Substitutions in a minibinder against a CRISPR-associated protein

The surface that this binder covered on its target, a CRISPR-associated protein or possibly one domain of it, was mostly helical, with loops at its margins. It offered a patch of leucine, proline and tyrosine side chains, bordered by polar and charged groups. The binder, a 63-residue minibinder, lay across it with its first and third helices. All structures and binding effects described here came from computation, and none from measurement.

Target sequence: MAALYLLFSHDLTEQQKKEAYEKLEVVKIHYLPDNLKLLWSQIPPEASVIAEYIRPIKNWLEERVKEGDYIVIQGDFGATYQMVKWAFSKGLKPIYATTKRQVVESRNKEEVIIKRVFQHVRFRLYEED

Starting binder sequence: SEKARFAAMTTLMTRLSEARHDGGSPEEEARLKAQTKAYYDYLLANSDNEYIQHILEVYRQLL

Predicted starting complex, target first:
Amino acid sequence: MAALYLLFSHDLTEQQKKEAYEKLEVVKIHYLPDNLKLLWSQIPPEASVIAEYIRPIKNWLEERVKEGDYIVIQGDFGATYQMVKWAFSKGLKPIYATTKRQVVESRNKEEVIIKRVFQHVRFRLYEED
Amino acid sequence: SEKARFAAMTTLMTRLSEARHDGGSPEEEARLKAQTKAYYDYLLANSDNEYIQHILEVYRQLL
């Protein structure tokens, strides 16, 4: 039975949780401890090398993940690339949430407000060559 | 060593974060915070390692 881990700066929506339980058939969703979630969300743009910044996250996961577990990986492009490679090397299933962009109009008596809204579509596996 | 102190600080920070989330006792949380802060303060004052200093800055708001 698989679990789901999150390298993701946001909480999962109820729709995303439902898909994880129902379509991926995960039995548990594991959130990062707050310090590691902050670390993932604050990869320094000034750094030329990030491997050491993400090592505490990798270490925490290595003690817990099992082959066949899912892991959502979305964040800094460089950190995402490294963690997706790592996930594959551990026999994990790295995924990301796809969204559909919608433009939503709302009105009051004086204004038309146009917002960009992103609606969850599905979890998608990262692909290897 | 500096590497060992950093690993200890990271482990304690993680335990503190978990205790806060899981509703551990206020006494345990206070003890974990004090232990973490001791390592944090030492590293802040004594490390010139770029990676360590950045992670200390990220963790500052949690202490």
């Amino acid at each position: 039975m698989a679990a789901l881990y999150l390298l993701f700066s946001h909480d999962l929506t109820e729709q995303q949780k439902k898909e994880a339980y129902e379509k991926l058939e995960v039995v548990k969703i594991h959130y990062l401890p707050d310090n590691l979630k902050l670390l993932w969300s604050q990869i320094p743009p000034e750094a030329s090398v990030i491997a050491e910044y993400i090592r505490p996250i990798k270490n925490w996961l290595e003690e817990r993940v099992k082959e066949g577990d899912y892991i959502v990986i979305q964040g800094d492009f460089g950190a995402t690339y490294q963690m997706v490679k790592w996930a594959f090397s551990k026999g994990l299933k790295p995924i990301y949430a796809t969204t559909k962009r919608q433009v939503v109009e709302s009105r009051n008596k004086e204004e038309v407000i146009i917002k960009r809204v992103f609606q969850h579509v599905r979890f998608r596996l990262y692909e290897e060559d | 060593s500096e590497k060992a102190r950093f690993a200890a600080m990271t482990t304690l920070m993680t335990r503190l974060s978990e205790a806060r989330h899981d509703g551990g006792s206020p006494e345990e949380e206070a003890r974990l915070k004090a232990q973490t802060k001791a390592y944090y303060d030492y590293l802040l004052a004594n490390s010139d390692n770029e990676y360590i200093q950045h992670i200390l800055e990220v963790y500052r708001q949690l202490l």

In the starting model, Met13, Thr14, Ser17, Tyr59 and Leu62 of the binder gathered around the target's Asn35. On the first helix, Thr10 touched the target's Pro56, and Glu18 reached its Pro33, Trp60 and Arg64. The third helix ran over the target's Leu38, Leu39 and Tyr53 toward the loop bearing Gln42 and Pro44. Each design was made from, and compared with, the best one so far, called the reference.

1. Y59R made predicted binding much weaker. In the reference, Tyr59 on the binder's third helix had rested against the target's Asn35 and formed a hydrogen bond with it. With arginine there, the binder could not be placed reliably on the target, so no new contacts could be read. A flexible, charged side chain was probably a poor stand-in for a flat ring with a hydroxyl at its tip.

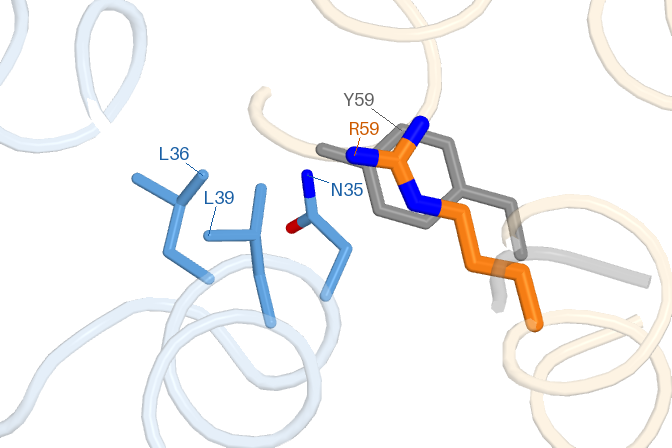
Y59R near the target's Asn35, Leu36 and Leu39, with the old side chain in gray, the new one in orange and target residues in blue. These views use one predicted model apiece and draw its polar contacts as dashes; the description keeps to bonds found in a majority of the models.

2. With E29V, predicted affinity was essentially unchanged. Position 29 lay on the binder's second helix, where neither glutamate nor valine made lasting contact with the target. The binder's Thr10 lost its contact with the target's Pro56, at no evident cost. The starting design remained the reference.

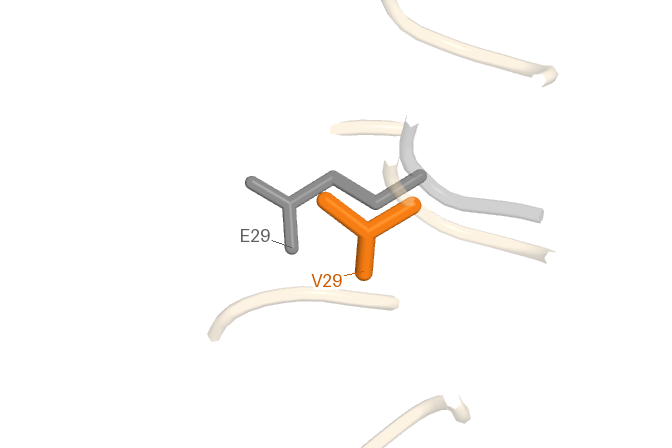
E29V, with no target residue close enough to be drawn.

3. The S17N design underperformed badly in silico. Ser17, on the binder's first helix, had touched the target's Pro33 and hydrogen-bonded to both the backbone and the side chain of Asn35. Asparagine kept none of this and merely leaned on the target's Asp34. An amide can form hydrogen bonds too, but its greater length presumably put its polar atoms out of register with Asn35.

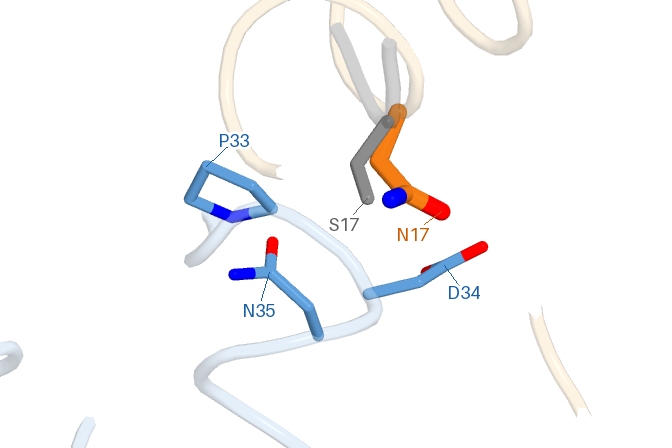
S17N beside Pro33, Asp34 and Asn35 of the target.

4. S17V was predicted to diminish binding. Valine only grazed the target's Pro33, Asp34 and Asn35, and without a hydroxyl it could not reproduce the serine's hydrogen bonds. It cost less than asparagine had, perhaps because it was more compact, but modest size alone did not appear to satisfy this site.

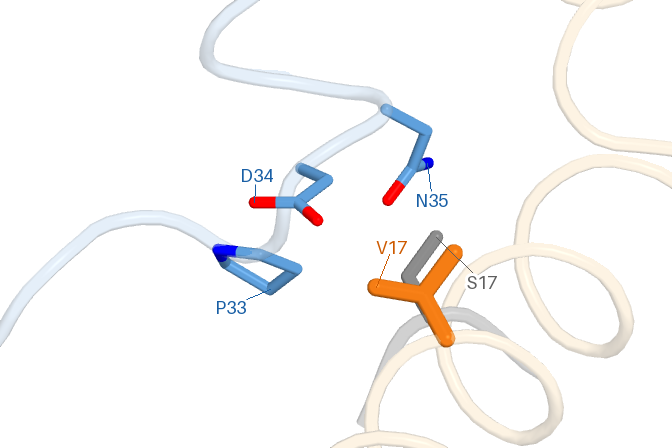
S17V with the target's Pro33, Asp34 and Asn35.

5. The modelled interface deteriorated with L62F. Leu62, near the end of the binder's third helix, had lain against the target's Asn35 and Leu38; phenylalanine kept those contacts and added Asp34. Elsewhere, the binder's Phe6 picked up the target's Leu39 and Tyr53, and Thr14 picked up Leu36. However, Ser17 lost Pro33 and its hydrogen bond to the Asn35 side chain, while the binder's Tyr51 parted from the target's Glu52. The ring seemed to have shifted the binder, trading a well-placed polar interaction for less useful packing.

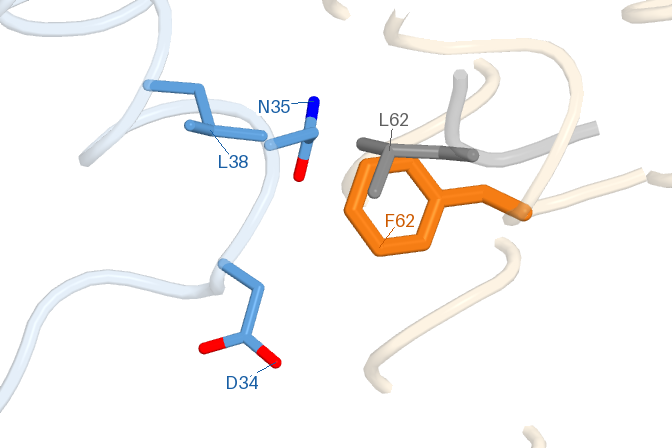
L62F next to the target's Asp34, Asn35 and Leu38.

6. Predicted affinity was lower for E18M. Glu18, on the binder's first helix, had touched the target's Pro33, accepted a hydrogen bond from Trp60 and formed a salt bridge with Arg64. Methionine preserved only the Pro33 contact. Its nonpolar chain could mimic the stem of glutamate but not the carboxylate, whose loss was the likely cost.

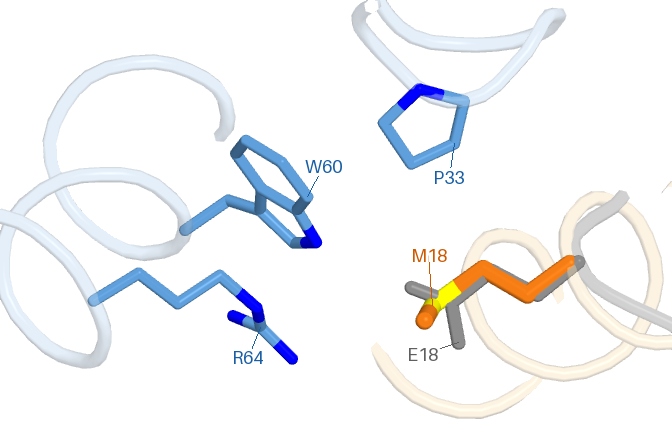
E18M with Pro33, Trp60 and Arg64 of the target.

7. Together, T14V, E50R and I55W left predicted binding about where it had been. On the binder's first helix, Val14 kept the target's Pro33 and gained Leu36, but gave up the threonine's hydrogen bond to Asn35. On the third, Arg50 met the target's Glu46, whereas Glu50 had only brushed Tyr53. Trp55 retained the isoleucine's contacts with the target's Leu39 and Tyr53 and extended to Gln42 and Pro44. Meanwhile, the backbone of the binder's Thr10 gained a hydrogen bond to Asn35, Ser17 exchanged the Asn35 side chain for Asp34 as a hydrogen-bond partner, and Glu18 lost Pro33 and Trp60. Gains and losses may have cancelled, though the three effects could not be separated. None was carried forward.

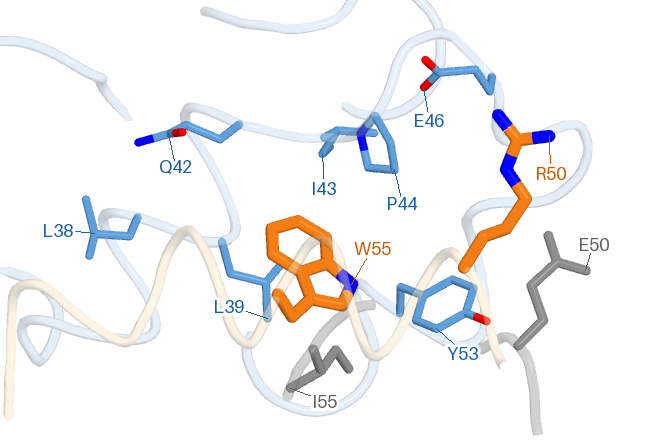
I55W and E50R among target residues including Leu39, Gln42, Pro44, Glu46 and Tyr53.

8. S17F sharply lowered predicted affinity. The phenyl ring lay against the target's Asp34 and Asn35 with none of the serine's hydrogen bonds, and the binder's Tyr59 lost its own bond to Asn35 as well. Taken with asparagine and valine, this suggested a tight site that needed both the small size and the hydroxyl of serine.

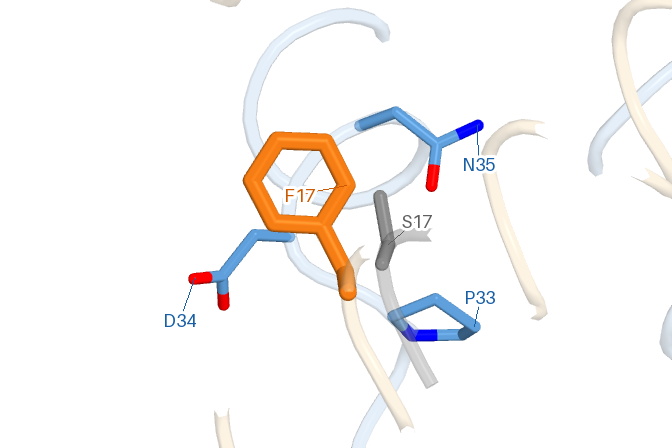
S17F alongside the target's Pro33, Asp34 and Asn35.

9. For L62Y, the modelled interface deteriorated severely. Tyrosine abandoned the leucine's contact with the target's Leu38 and only skimmed Asp34 and Asn35. The binder's Gln61 also came away from Leu38, and Tyr59 no longer hydrogen-bonded to Asn35. Both aromatic rings tried here had thus disturbed the bonding around Asn35, and the added hydroxyl apparently made the fit harder still.

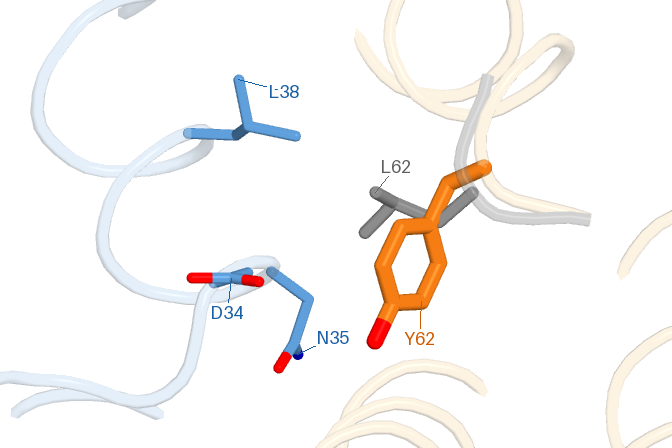
L62Y near Asp34, Asn35 and Leu38 of the target.

10. Y59F underperformed the reference in silico. Phenylalanine stayed against the target's Asn35 and also reached its Leu39, but the hydrogen bond disappeared with the hydroxyl. The binder's Leu62 gained the target's Asp34, while His54 lost Tyr53. Since this design fared less poorly than Y59R, the ring probably supplied useful packing, with the hydroxyl adding a contribution of its own.

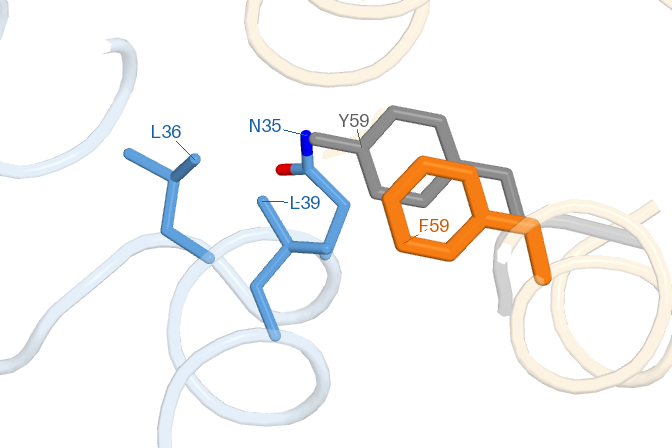
Y59F with the target's Asn35, Leu36 and Leu39.

11. The combination of H54Q, V58H and L62E was predicted to diminish binding drastically. All three lay on the binder's third helix. His54 had hydrogen-bonded to the backbone of the target's Gln42 and touched Pro44 and Tyr53; Val58 had covered the target's Leu38 and Leu39; and Leu62 had met Asn35 and Leu38. The new design yielded no trustworthy binding arrangement. Putting polar and charged groups over the target's leucines was a plausible cause, but no single substitution could be blamed.

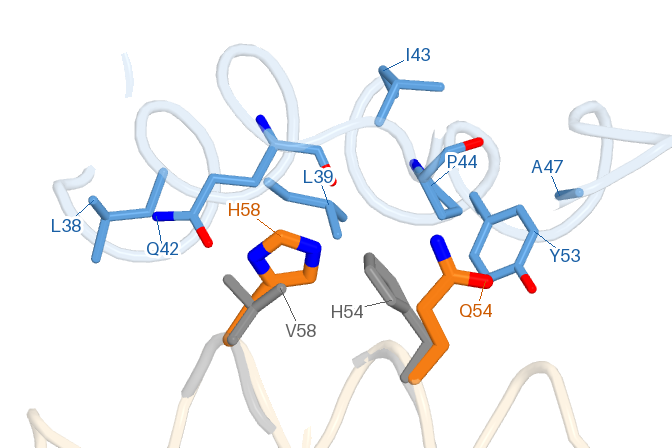
H54Q and V58H, laid onto the earlier design's pose, with target residues including Leu38, Leu39, Gln42, Pro44 and Tyr53.

12. L62I was predicted to boost binding. Isoleucine maintained the leucine's contacts with the target's Asn35 and Leu38 and added Asp34, while the neighbouring Gln61 of the binder gained a hydrogen bond to the target's Gln42. Phenylalanine had touched the same residues and fared poorly, so reaching Asp34 was unlikely to be the whole explanation. More probably, a compact, branched side chain seated the end of the helix without disturbing the bonds to Asn35. This design became the reference.

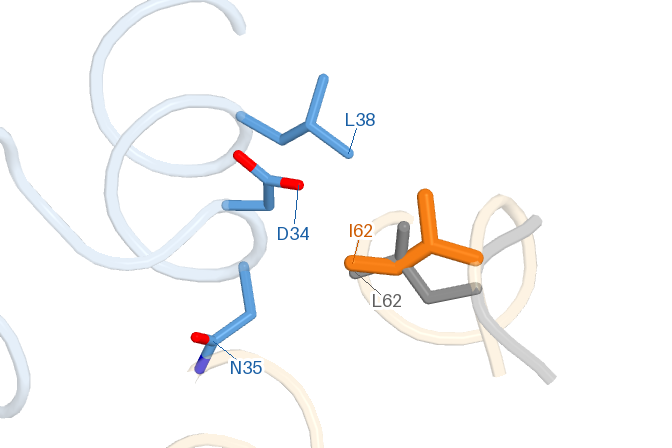
L62I beside the target's Asp34, Asn35 and Leu38.

13. Predicted binding was far weaker with E18K, E50R and V58I. Lys18 made no persistent contact, forfeiting the glutamate's interactions with the target's Pro33, Trp60 and Arg64. Position 50 stayed marginal, brushing the target's Tyr53 instead of Glu46 and Ala47, and Ile58 covered the target's Leu38 and Leu39 as valine had. The binder's Thr10 lost Pro56, and Thr14 lost both Pro33 and its hydrogen bond to Asn35. Charge reversal beside Arg64 was the most natural suspect, in keeping with E18M, although this design did not isolate it.

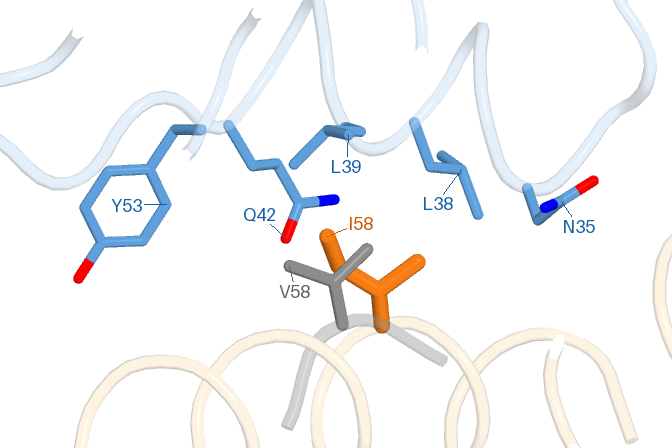
V58I with target residues including Asn35, Leu38, Leu39 and Gln42.

14. L56V gave a lower predicted affinity. Position 56 belonged to the binder's third helix, but neither leucine nor valine engaged the target steadily, so the contacts did not explain the result. Valine is smaller and less favorable in a helix, and it may have weakened the binder's own structure.

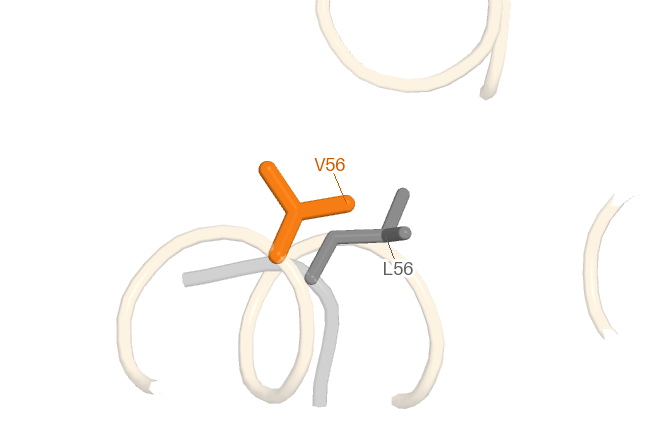
L56V, which has no target residue near enough to show.

15. A design carrying K3R, T10N and Y39L outperformed the reference in silico. Position 3 on the binder's first helix and position 39 on its second had no stable contact with the target before or after. Asn10 touched the target's Pro56, just as threonine had. The one addition was a contact between the binder's Tyr59 and the target's Leu39, which might have reflected a subtle change in how the helices sat. Credit could not be assigned to any one substitution, and all three passed into the new reference.

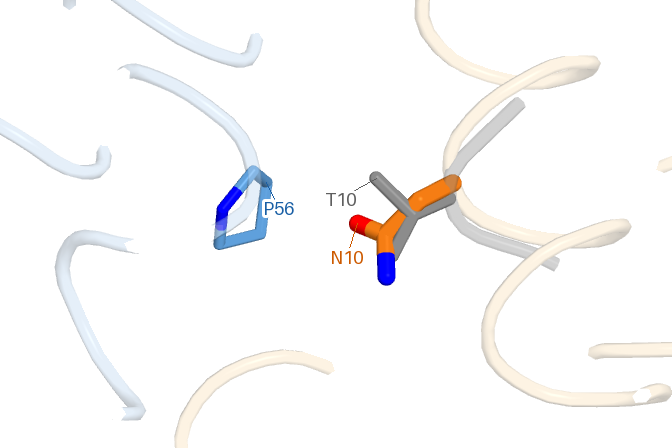
T10N next to the target's Pro56.

16. With H54Q alone, the modelled interface improved. Glutamine kept the histidine's contacts with the target's Pro44 and Tyr53 but not the hydrogen bond to the Gln42 backbone. The binder's Ser17 also lost Pro33, and Val58 lost a contact it had acquired with Gln42. These losses offered no explanation for the gain, though a flexible amide may have fitted the loop more easily than a rigid ring. The result hinted that V58H or L62E had been the trouble in design 11, albeit on a different background. Gln54 was carried forward.

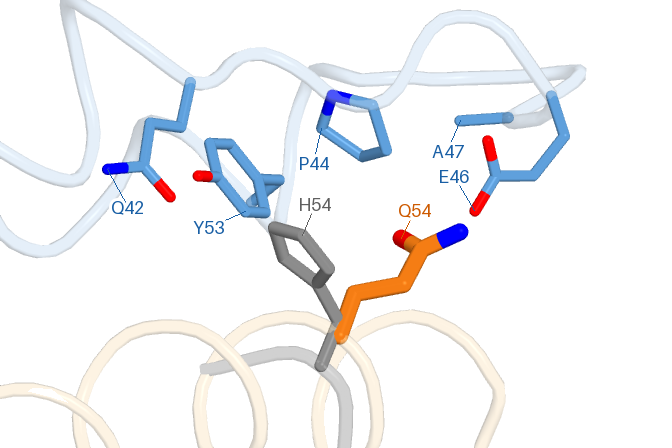
H54Q among Gln42, Pro44, Glu46, Ala47 and Tyr53 of the target.

17. M13H made predicted affinity much lower. Histidine, on the binder's first helix, still touched the target's Asn35 as methionine had, but its surroundings rearranged. The binder's Thr14 and Ser17 lost their hydrogen bonds to the Asn35 side chain, and Glu18 lost Pro33. New contacts from Phe6 to the target's Pro56, and from Ser17 to Pro33 and the Asp34 backbone, did not compensate. Methionine's pliable, nonpolar chain had probably let its neighbours approach Asn35 in a way that the stiffer, polar ring did not.

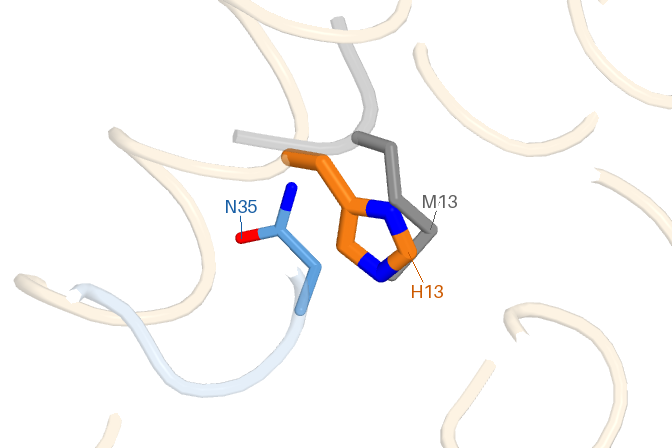
M13H beside Asn35 of the target.

18. E50A made no appreciable difference to predicted binding. Glu50, on the binder's third helix, had only fleeting contact with the target's Glu46, Ala47 and Ser48, and alanine had none that persisted. The side chain appeared to contribute little at this edge of the interface, and the reference was retained.

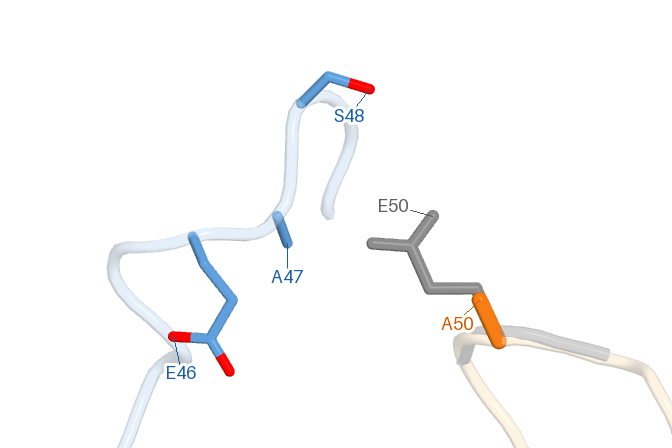
E50A near the target's Glu46, Ala47 and Ser48.

The best design overall was design 16, which carried K3R, T10N, Y39L, H54Q and L62I. Its predicted binding was far stronger than that of the starting binder, and its interface was modelled with confidence.

Final binder sequence: SERARFAAMNTLMTRLSEARHDGGSPEEEARLKAQTKALYDYLLANSDNEYIQQILEVYRQIL

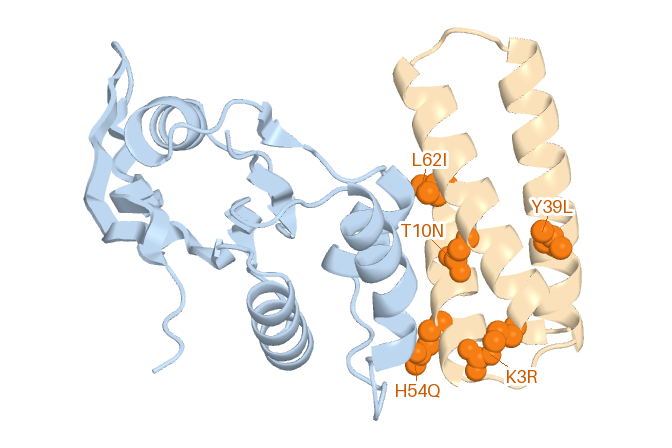
The whole final complex, with the target in pale blue, the binder in pale orange and the side chains that differ from the start as orange spheres.

Above all, the predictions favored a binder that enclosed the target's Asn35 and satisfied its hydrogen bonding. That called for a small hydroxyl side chain at binder position 17, an aromatic ring with a hydroxyl at 59 and a flexible, nonpolar methionine at 13. Thr14 also bonded to Asn35, though it was never varied alone. Over the target's Leu38, Leu39 and Tyr53, the favored design placed aliphatic side chains at 55, 58 and 62, with isoleucine preferred to leucine at 62. Toward the loop, glutamine was preferred to histidine at 54, and Gln61 bonded to the target's Gln42. Glutamate was favored at 18, although in the final model it retained only its Pro33 contact, which left the importance of the salt bridge uncertain. Positions 29 and 50 tolerated the single substitutions tried, whereas leucine was preferred at 56 despite making no steady contact. The predictions argued against larger side chains at 17, aromatic rings at 62, histidine at 13 and arginine at 59 and, more tentatively, against a positive charge at 18 or polar groups at 58 and 62. Extra contacts were generally not worth having when they disrupted the hydrogen bonds to Asn35.